Interviewer: The target is the ribonuclease P protein component from Parcubacteria group bacterium ADurb.Bin016: MLKKQYHLTKKKDFNRLFKAAETKYYGKLIGVRVVTNGLNYNRFGFIVSRRYCRLATERNLIKRRLASIVKENLCKMVKGYDIVIVVIAPYSLLKFDDLQQELIKAWKKLKLIV

The starting design is a 78-residue minibinder: DEEDEEERKEDMKALVAFFLASLKNFKSPTAVAKDVVDIFKDDGVSPKEMIKLLEEMAKESDSPLAEEILEALRKMLA

A model of the two together, with the target as the first chain:
Amino acid sequence: MLKKQYHLTKKKDFNRLFKAAETKYYGKLIGVRVVTNGLNYNRFGFIVSRRYCRLATERNLIKRRLASIVKENLCKMVKGYDIVIVVIAPYSLLKFDDLQQELIKAWKKLKLIV
Amino acid sequence: DEEDEEERKEDMKALVAFFLASLKNFKSPTAVAKDVVDIFKDDGVSPKEMIKLLEEMAKESDSPLAEEILEALRKMLA
């Protein structure tokens, strides 16, 4: 499980996310927004709305999948960023391997992984 | 259950903010306004609350397109 210190608090970080006014990656399954945080580690937010995942169990499952992918790659990532991952595809398309491939592609494009 | 409801509403707002931030390079203001209305409707947000929330979000945004989206939304919800 991804440790608590690596999670964003959505209320305050939501305002920073909106004020940044930039989407850094816009793919088929996910979007990614990134801002610097001034810390020696990254923090992650996972946005899974009812529009794409109708059931609470679905939303929780997808958030767990995203957190697992982050945990597997955490040591390889560039530090000092708040990173929000937004699901933009329906639940039926959100298989673990497909999410992993797109997240790694996004992080490479954003120069968050070498 | 009430914690899930709060989390769901925050995720809905974050998705709206994401689409607003993506607008100028992806869709027209009218098309994004339609997507935003659908996001709000899926979460049961009333038209009055939609306008109020978007006005607050636009006020905090540096995006010049936020006002165009608000205008489109007001017309759609009139």
């Amino acid at each position: 499980m991804l440790k608590k210190q690596y999670h964003l608090t959505k209320k305050k970080d939501f305002n920073r996310l909106f004020k940044a006014a930039e989407t850094k990656y816009y793919g088929k399954l996910i979007g990614v927004r990134v801002v610097t945080n001034g810390l020696n580690y990254n923090r992650f937010g996972f946005i899974v709305s009812r529009r794409y995942c109708r059931l609470a169990t679905e939303r929780n499952l997808i958030k767990r999948r995203l957190a697992s992918i982050v945990k597997e790659n955490l040591c390889k990532m560039v530090k000092g960023y708040d990173i929000v991952i937004v699901v933009i595809a329906p639940y039926s398309l959100l298989k673990f391997d497909d999410l992993q491939q797109e997240l790694i592609k996004a992080w490479k494009k954003l120069k968050l992984i070498v | 259950d009430e914690e899930d409801e709060e989390e769901r509403k925050e995720d809905m707002k974050a998705l709206v903010a994401f689409f607003l931030a993506s607008l100028k390079n992806f869709k027209s203001p009218t098309a994004v306004a339609k997507d935003v209305v659908d996001i709000f409707k899926d979460d049961g947000v009333s038209p009055k609350e939609m306008i109020k929330l978007l006005e607050e979000m636009a006020k905090e945004s540096d995006s010049p397109l936020a006002e165009e989206i608000l205008e489109a939304l007001r017309k759609m919800l009139a």

What is the site like?

Designer: The target offers a basic stretch, including R50, R51, R59 and K63, beside a more hydrophobic patch around F18, Y26, I47, V86 and I88. The binder lays its first helix across both, while its second helix meets target R50 and R51. Structures and outcomes alike are computed here, so a prediction, not an assay, decides each verdict.

Interviewer: Is the first candidate, with binder replacements E7A+A17F+L20V, a stronger binder than the start?

Designer: No, it is predicted to be far weaker. Binder E7 forms a salt bridge with target K63, A17 rests against target F18, and L20 has no steady contact. The candidate has no reliable pose, so lost charge pairing and crowding are only possible explanations.

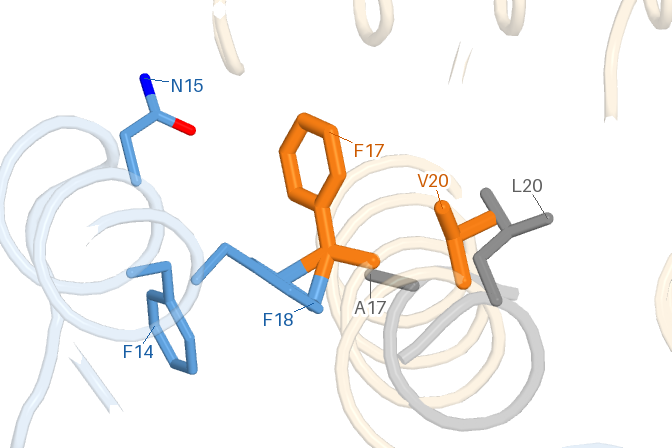
A17F and L20V near target F14, N15 and F18, with old side chains gray, new ones orange and target residues blue. Dashes in these pictures mark polar contacts in a single prediction; only those that persist from model to model count as bonds in the text.

Interviewer: Can I order A21T without worrying about losing binding?

Designer: Yes, predicted binding improves. At the end of the binder's first helix, alanine only grazes the target. Threonine adds a hydroxyl and hydrogen-bonds to target R33, with backbone hydrogen bonds to K24 and R33 as well. That likely anchors the helix end, and A21T is kept.

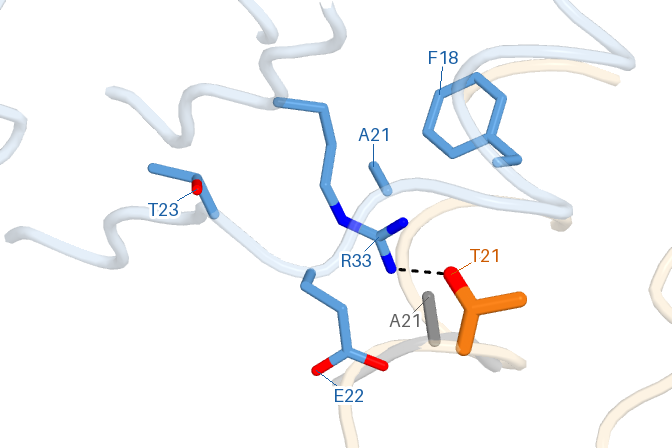
A21T near target F18, T23 and R33.

Interviewer: Compared with the best design so far, does R8S+F19R bind better?

Designer: Yes, the prediction improves. Binder R8 presses against target R50, positive against positive, and serine removes that repulsion. Binder F19 hardly reaches target Y52, whereas arginine hydrogen-bonds to both Y26 and Y52. Either could explain the gain, and both carry forward.

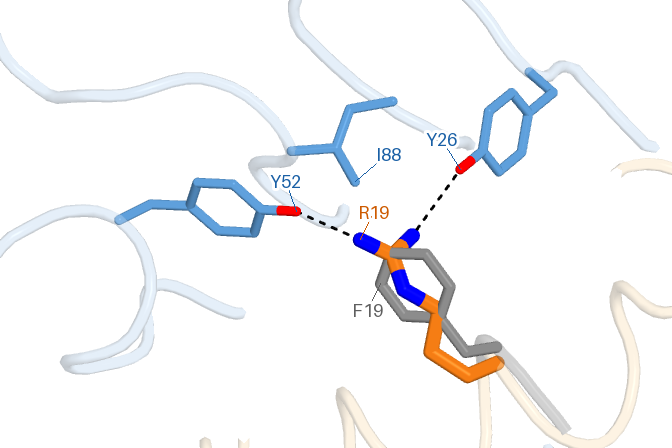
F19R with target Y26, Y52 and I88.

Interviewer: Is S61L something I'd regret ordering?

Designer: Not really; predicted binding is unchanged. Serine in the binder's third helix has no steady contact, and leucine reaches target F18. That extra packing apparently adds little, so the best design so far stands.

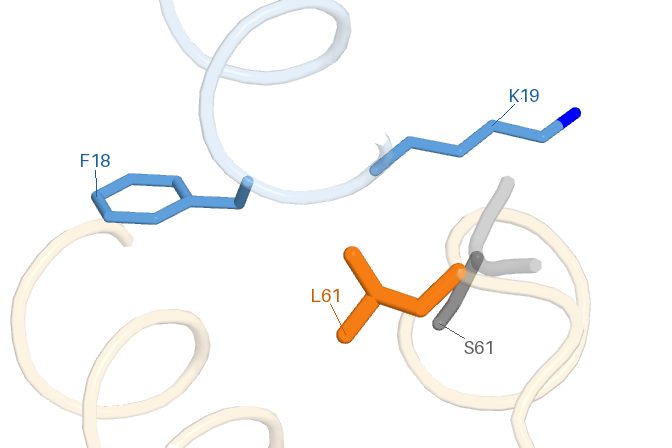
S61L near target F18 and K19.

Interviewer: How does F26H+I39V+E60K change affinity?

Designer: It probably lowers it sharply, and the predicted pose becomes unreliable. Beforehand, binder I39 leans on target R51, while F26 and E60 only brush target Y26 and N15. Trimming I39 or adding positive charge near a basic target might hurt, but I can't separate the three.

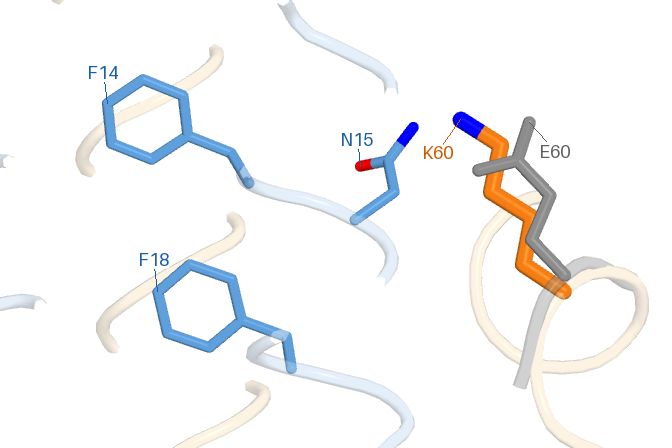
E60K near target F14, N15 and F18.

Interviewer: Is F18E expected to enhance or reduce affinity?

Designer: It is expected to reduce it. The binder's F18 ring lies against target Y26, G31, R33, V86 and I88. Glutamate gains a salt bridge to R33 and a hydrogen bond to Y26, but loses G31, V86 and I88. Polar bonds seem a poor trade for covering that hydrophobic patch.

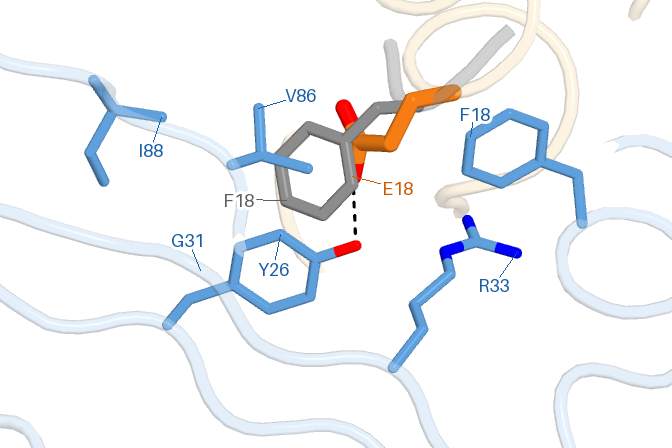
F18E among target F18, Y26, G31, R33, V86 and I88.

Interviewer: Is A14G+N25Q+D42A stronger than the best design so far?

Designer: Yes, it is predicted to be stronger. Glycine at binder position 14 loosens contact with target I47, while the longer Q25 in the binder's loop settles on target Y26. A42 gives up aspartate's salt bridge to target R51 but packs against R50 and R51. All three are kept, with no way to assign individual credit.

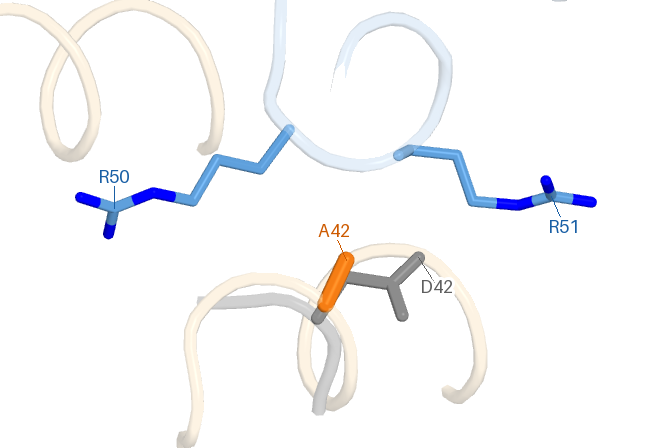
D42A beside target R50 and R51.

Interviewer: Can I order D35E+D38E+A66G without losing binding?

Designer: Yes, predicted binding holds steady. In the binder's second helix, E35 reaches further than aspartate, forming a salt bridge with target R51 and a hydrogen bond with Y52. Position 38 still lies against R51, and position 66 stays off the interface. The new bonds bring no net gain, so nothing is kept.

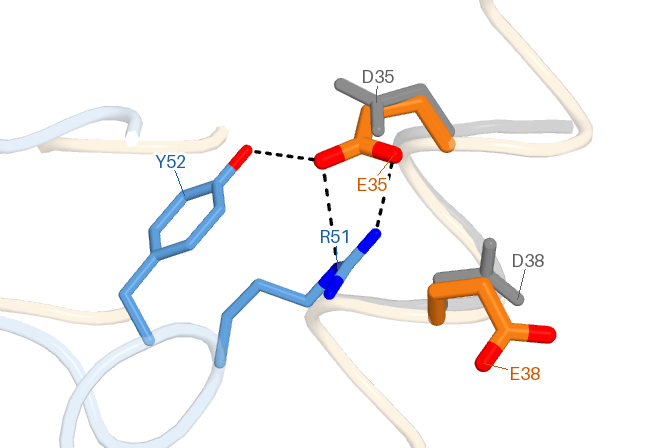
D35E and D38E with target R51 and Y52.

Interviewer: Does E10D+A42Q+D43G improve on the best design so far?

Designer: No, predicted binding declines steeply. Binder G43 loses aspartate's salt bridge and packing with target R50, and Q42 touches R51 but no longer R50. Position 10 is marginal either way. Releasing R50 is a plausible cause, though glycine may also destabilize the helix.

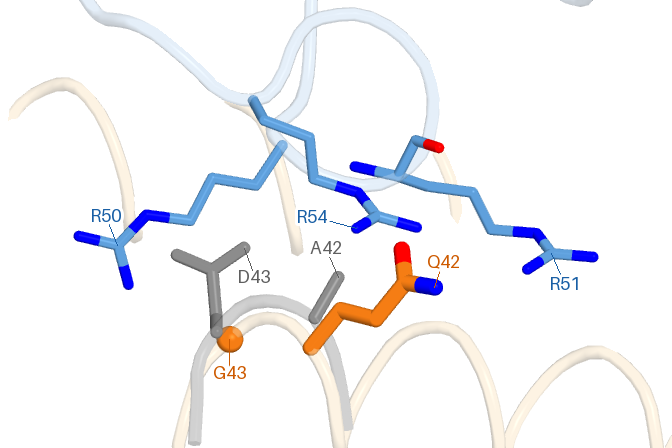
A42Q and D43G near target R50, R51 and R54.

Interviewer: Would I regret ordering F18Y+E60D?

Designer: Not really; the prediction is level. Binder Y18 still covers target G31, R33, V86 and I88, trading T23 and Y26 for target F18, and position 60 remains peripheral. Retaining an aromatic ring seems to preserve what glutamate loses. Neither replacement is adopted.

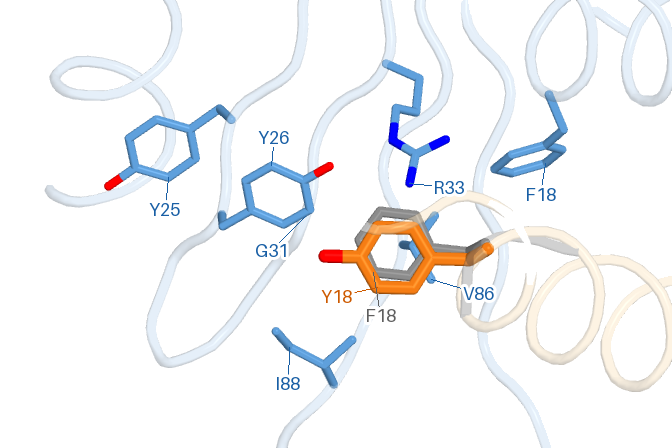
F18Y among target F18, Y26, G31, R33, V86 and I88.

Interviewer: What does D4R+R19K do to affinity?

Designer: It probably leaves it unchanged, by the prediction. Binder R4 loses aspartate's salt bridge with target R59, and K19 keeps the hydrogen bond to target Y26 but not Y52. Those two bonds appear dispensable here, and the best design so far stays.

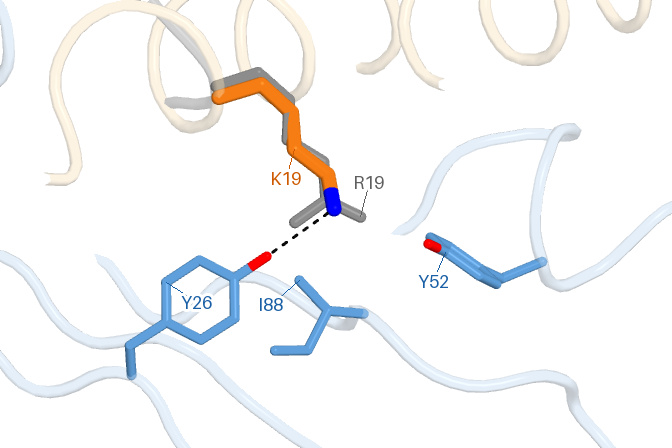
R19K with target Y26, Y52 and I88.

Interviewer: Should E5Y+I39W be enhancing or reducing?

Designer: It is expected to be strongly reducing. Binder E5 pairs with target R50, and I39 sits against target R51. Tyrosine removes the charge and tryptophan adds considerable bulk, but no trustworthy pose emerges to show which matters.

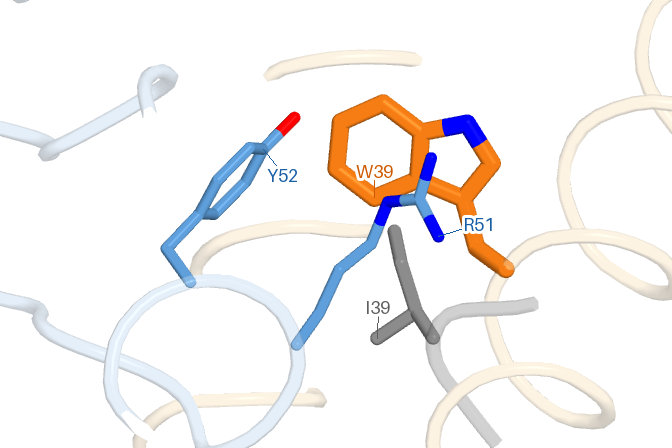
I39W near target R51 and Y52.

Interviewer: Is D35E+V37Y+S61L a stronger binder?

Designer: Yes, the prediction is stronger, and all three carry forward. Binder E35 again bonds to target R51 and Y52, L61 skims target N15, F18 and K19, and position 37 has no steady contact before or after. Elsewhere, binder R19 gains packing on target I88, and T21 on target F18. Since S61L alone and D35E in other company are neutral, V37Y or the combination may matter; the contacts don't settle it.

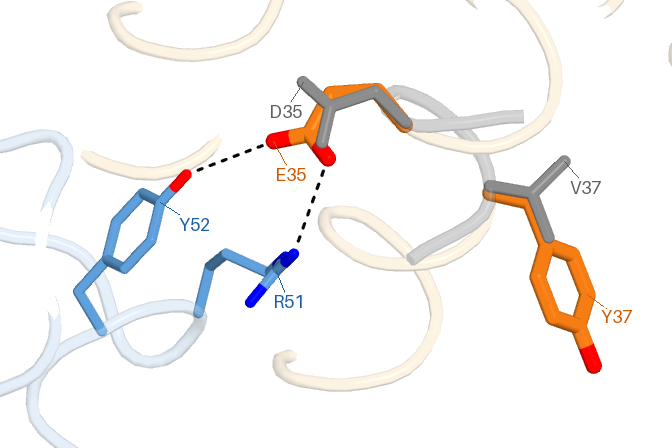
D35E and V37Y near target R51 and Y52.

Interviewer: Can I order T21S+Q25N+A42D without losing binding?

Designer: No, predicted binding drops. Binder S21 retains a hydrogen bond to target R33 but loses the backbone bond and the packing on target F18. N25 falls short of target Y26, and D42 regains its salt bridge with target R51 while leaving R50. The lost packing may outweigh the restored charge pair.

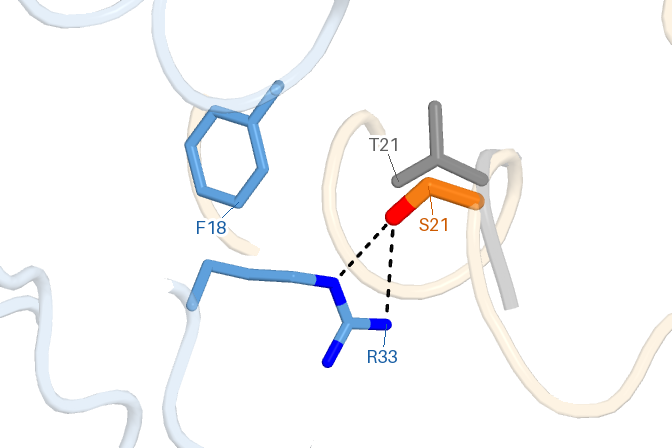
T21S with target F18 and R33.

Interviewer: Compared with the best design so far, does I51V improve binding?

Designer: No, predicted binding is on a par. Neither side chain at this position in the binder's third helix has a steady target contact, which probably explains why removing one methyl group matters little.

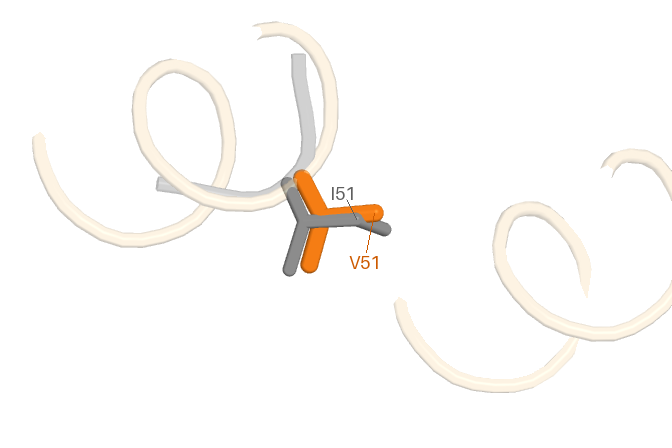
I51V, with no target residue close enough to be drawn.

Interviewer: Is E10V+E35Y something I'd regret ordering?

Designer: Probably; predicted binding gets much worse. Binder E10 rests on target K11, and E35 bonds to target R51 and Y52. Removing two acids facing basic residues could be costly, but the candidate's pose is too uncertain to confirm that.

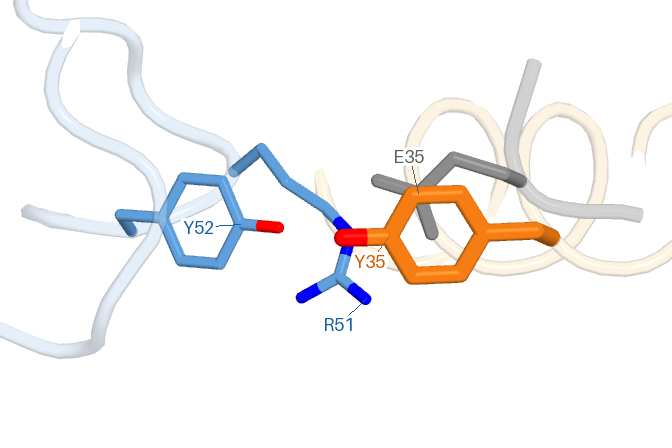
E35Y near target R51 and Y52, with the variant laid onto the earlier design's pose.

Interviewer: How does D38E alone change affinity?

Designer: It probably leaves predicted affinity unchanged. Binder D38 both packs and forms a salt bridge with target R51, and glutamate keeps only the packing. Binder E35 may already supply enough charge there. D38 stays.

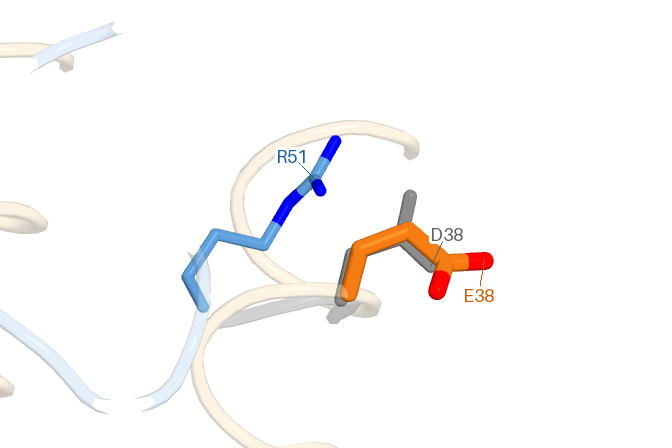
D38E beside target R51.

Interviewer: Is D11L+S22E+D38W expected to enhance or reduce affinity?

Designer: It is expected to reduce it greatly. Binder D11 packs on target I47, V48 and S49, hydrogen-bonds to the V48 backbone and pairs with K63. Leucine retains only I47. Binder E22 loses serine's hydrogen bond to target R33, and W38 all but leaves target R51. Position 11 loses the most, making it my suspect, though it isn't isolated.

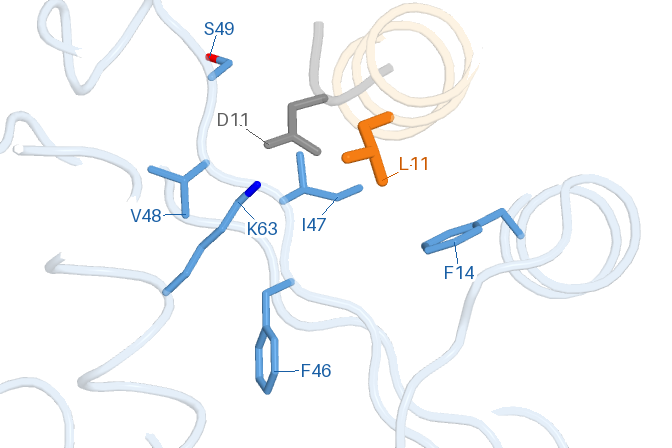
D11L among target I47, V48, S49 and K63.

Interviewer: Is L15M+R19L+S22N stronger than the best design so far?

Designer: No, it is predicted to be weaker. Binder M15 shifts from leucine's place on target S49, R51 and Y52 over to V86 and I88. L19 loses arginine's contacts with target Y26, Y52 and I88, while N22 preserves the hydrogen bond to target R33. That points tentatively to positions 15 and 19.

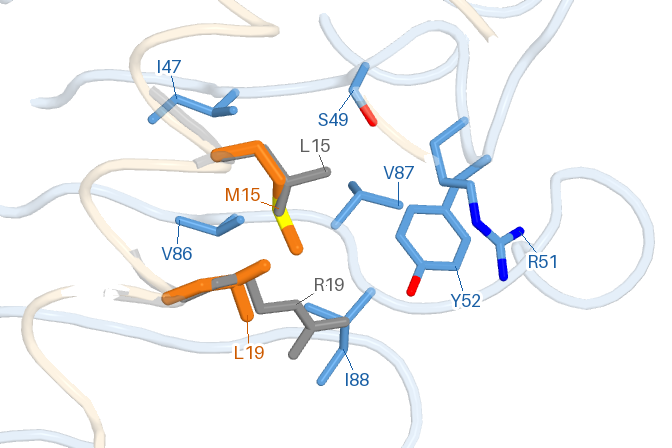
L15M and R19L near target S49, R51, Y52, V86 and I88.

Interviewer: Which design is best overall?

Designer: The one carrying R8S+A14G+F19R+A21T+N25Q+D35E+V37Y+D42A+S61L, which has a confidently modelled interface and is predicted to bind far better than the start: DEEDEEESKEDMKGLVAFRLTSLKQFKSPTAVAKEVYDIFKADGVSPKEMIKLLEEMAKELDSPLAEEILEALRKMLA

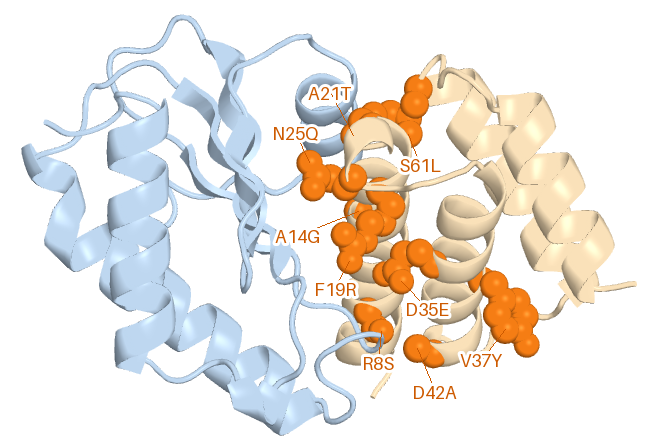
The final complex, with the target pale blue, the binder pale orange and side chains that differ from the start as orange spheres.

Interviewer: So what does this target want from a binder?

Designer: The predictions favor an aromatic ring at binder position 18, over target V86 and I88, and threonine at 21 to hydrogen-bond with target R33. Those two have direct evidence from single replacements.

Grouped replacements suggest the rest. Around the target's basic stretch, the predictions favor binder acids: E7 and D11 toward K63, E5 and D43 toward R50, and E35 toward R51. They also favor small residues at binder positions 8 and 42, packing from L15, Q25 and I39, and a long hydrogen-bond donor at 19 reaching target Y26.

They argue against a charge at binder position 18, arginine facing target R50, and replacing those acids with nonpolar or bulky groups. An added salt bridge does not guarantee a predicted gain, especially when it costs packing.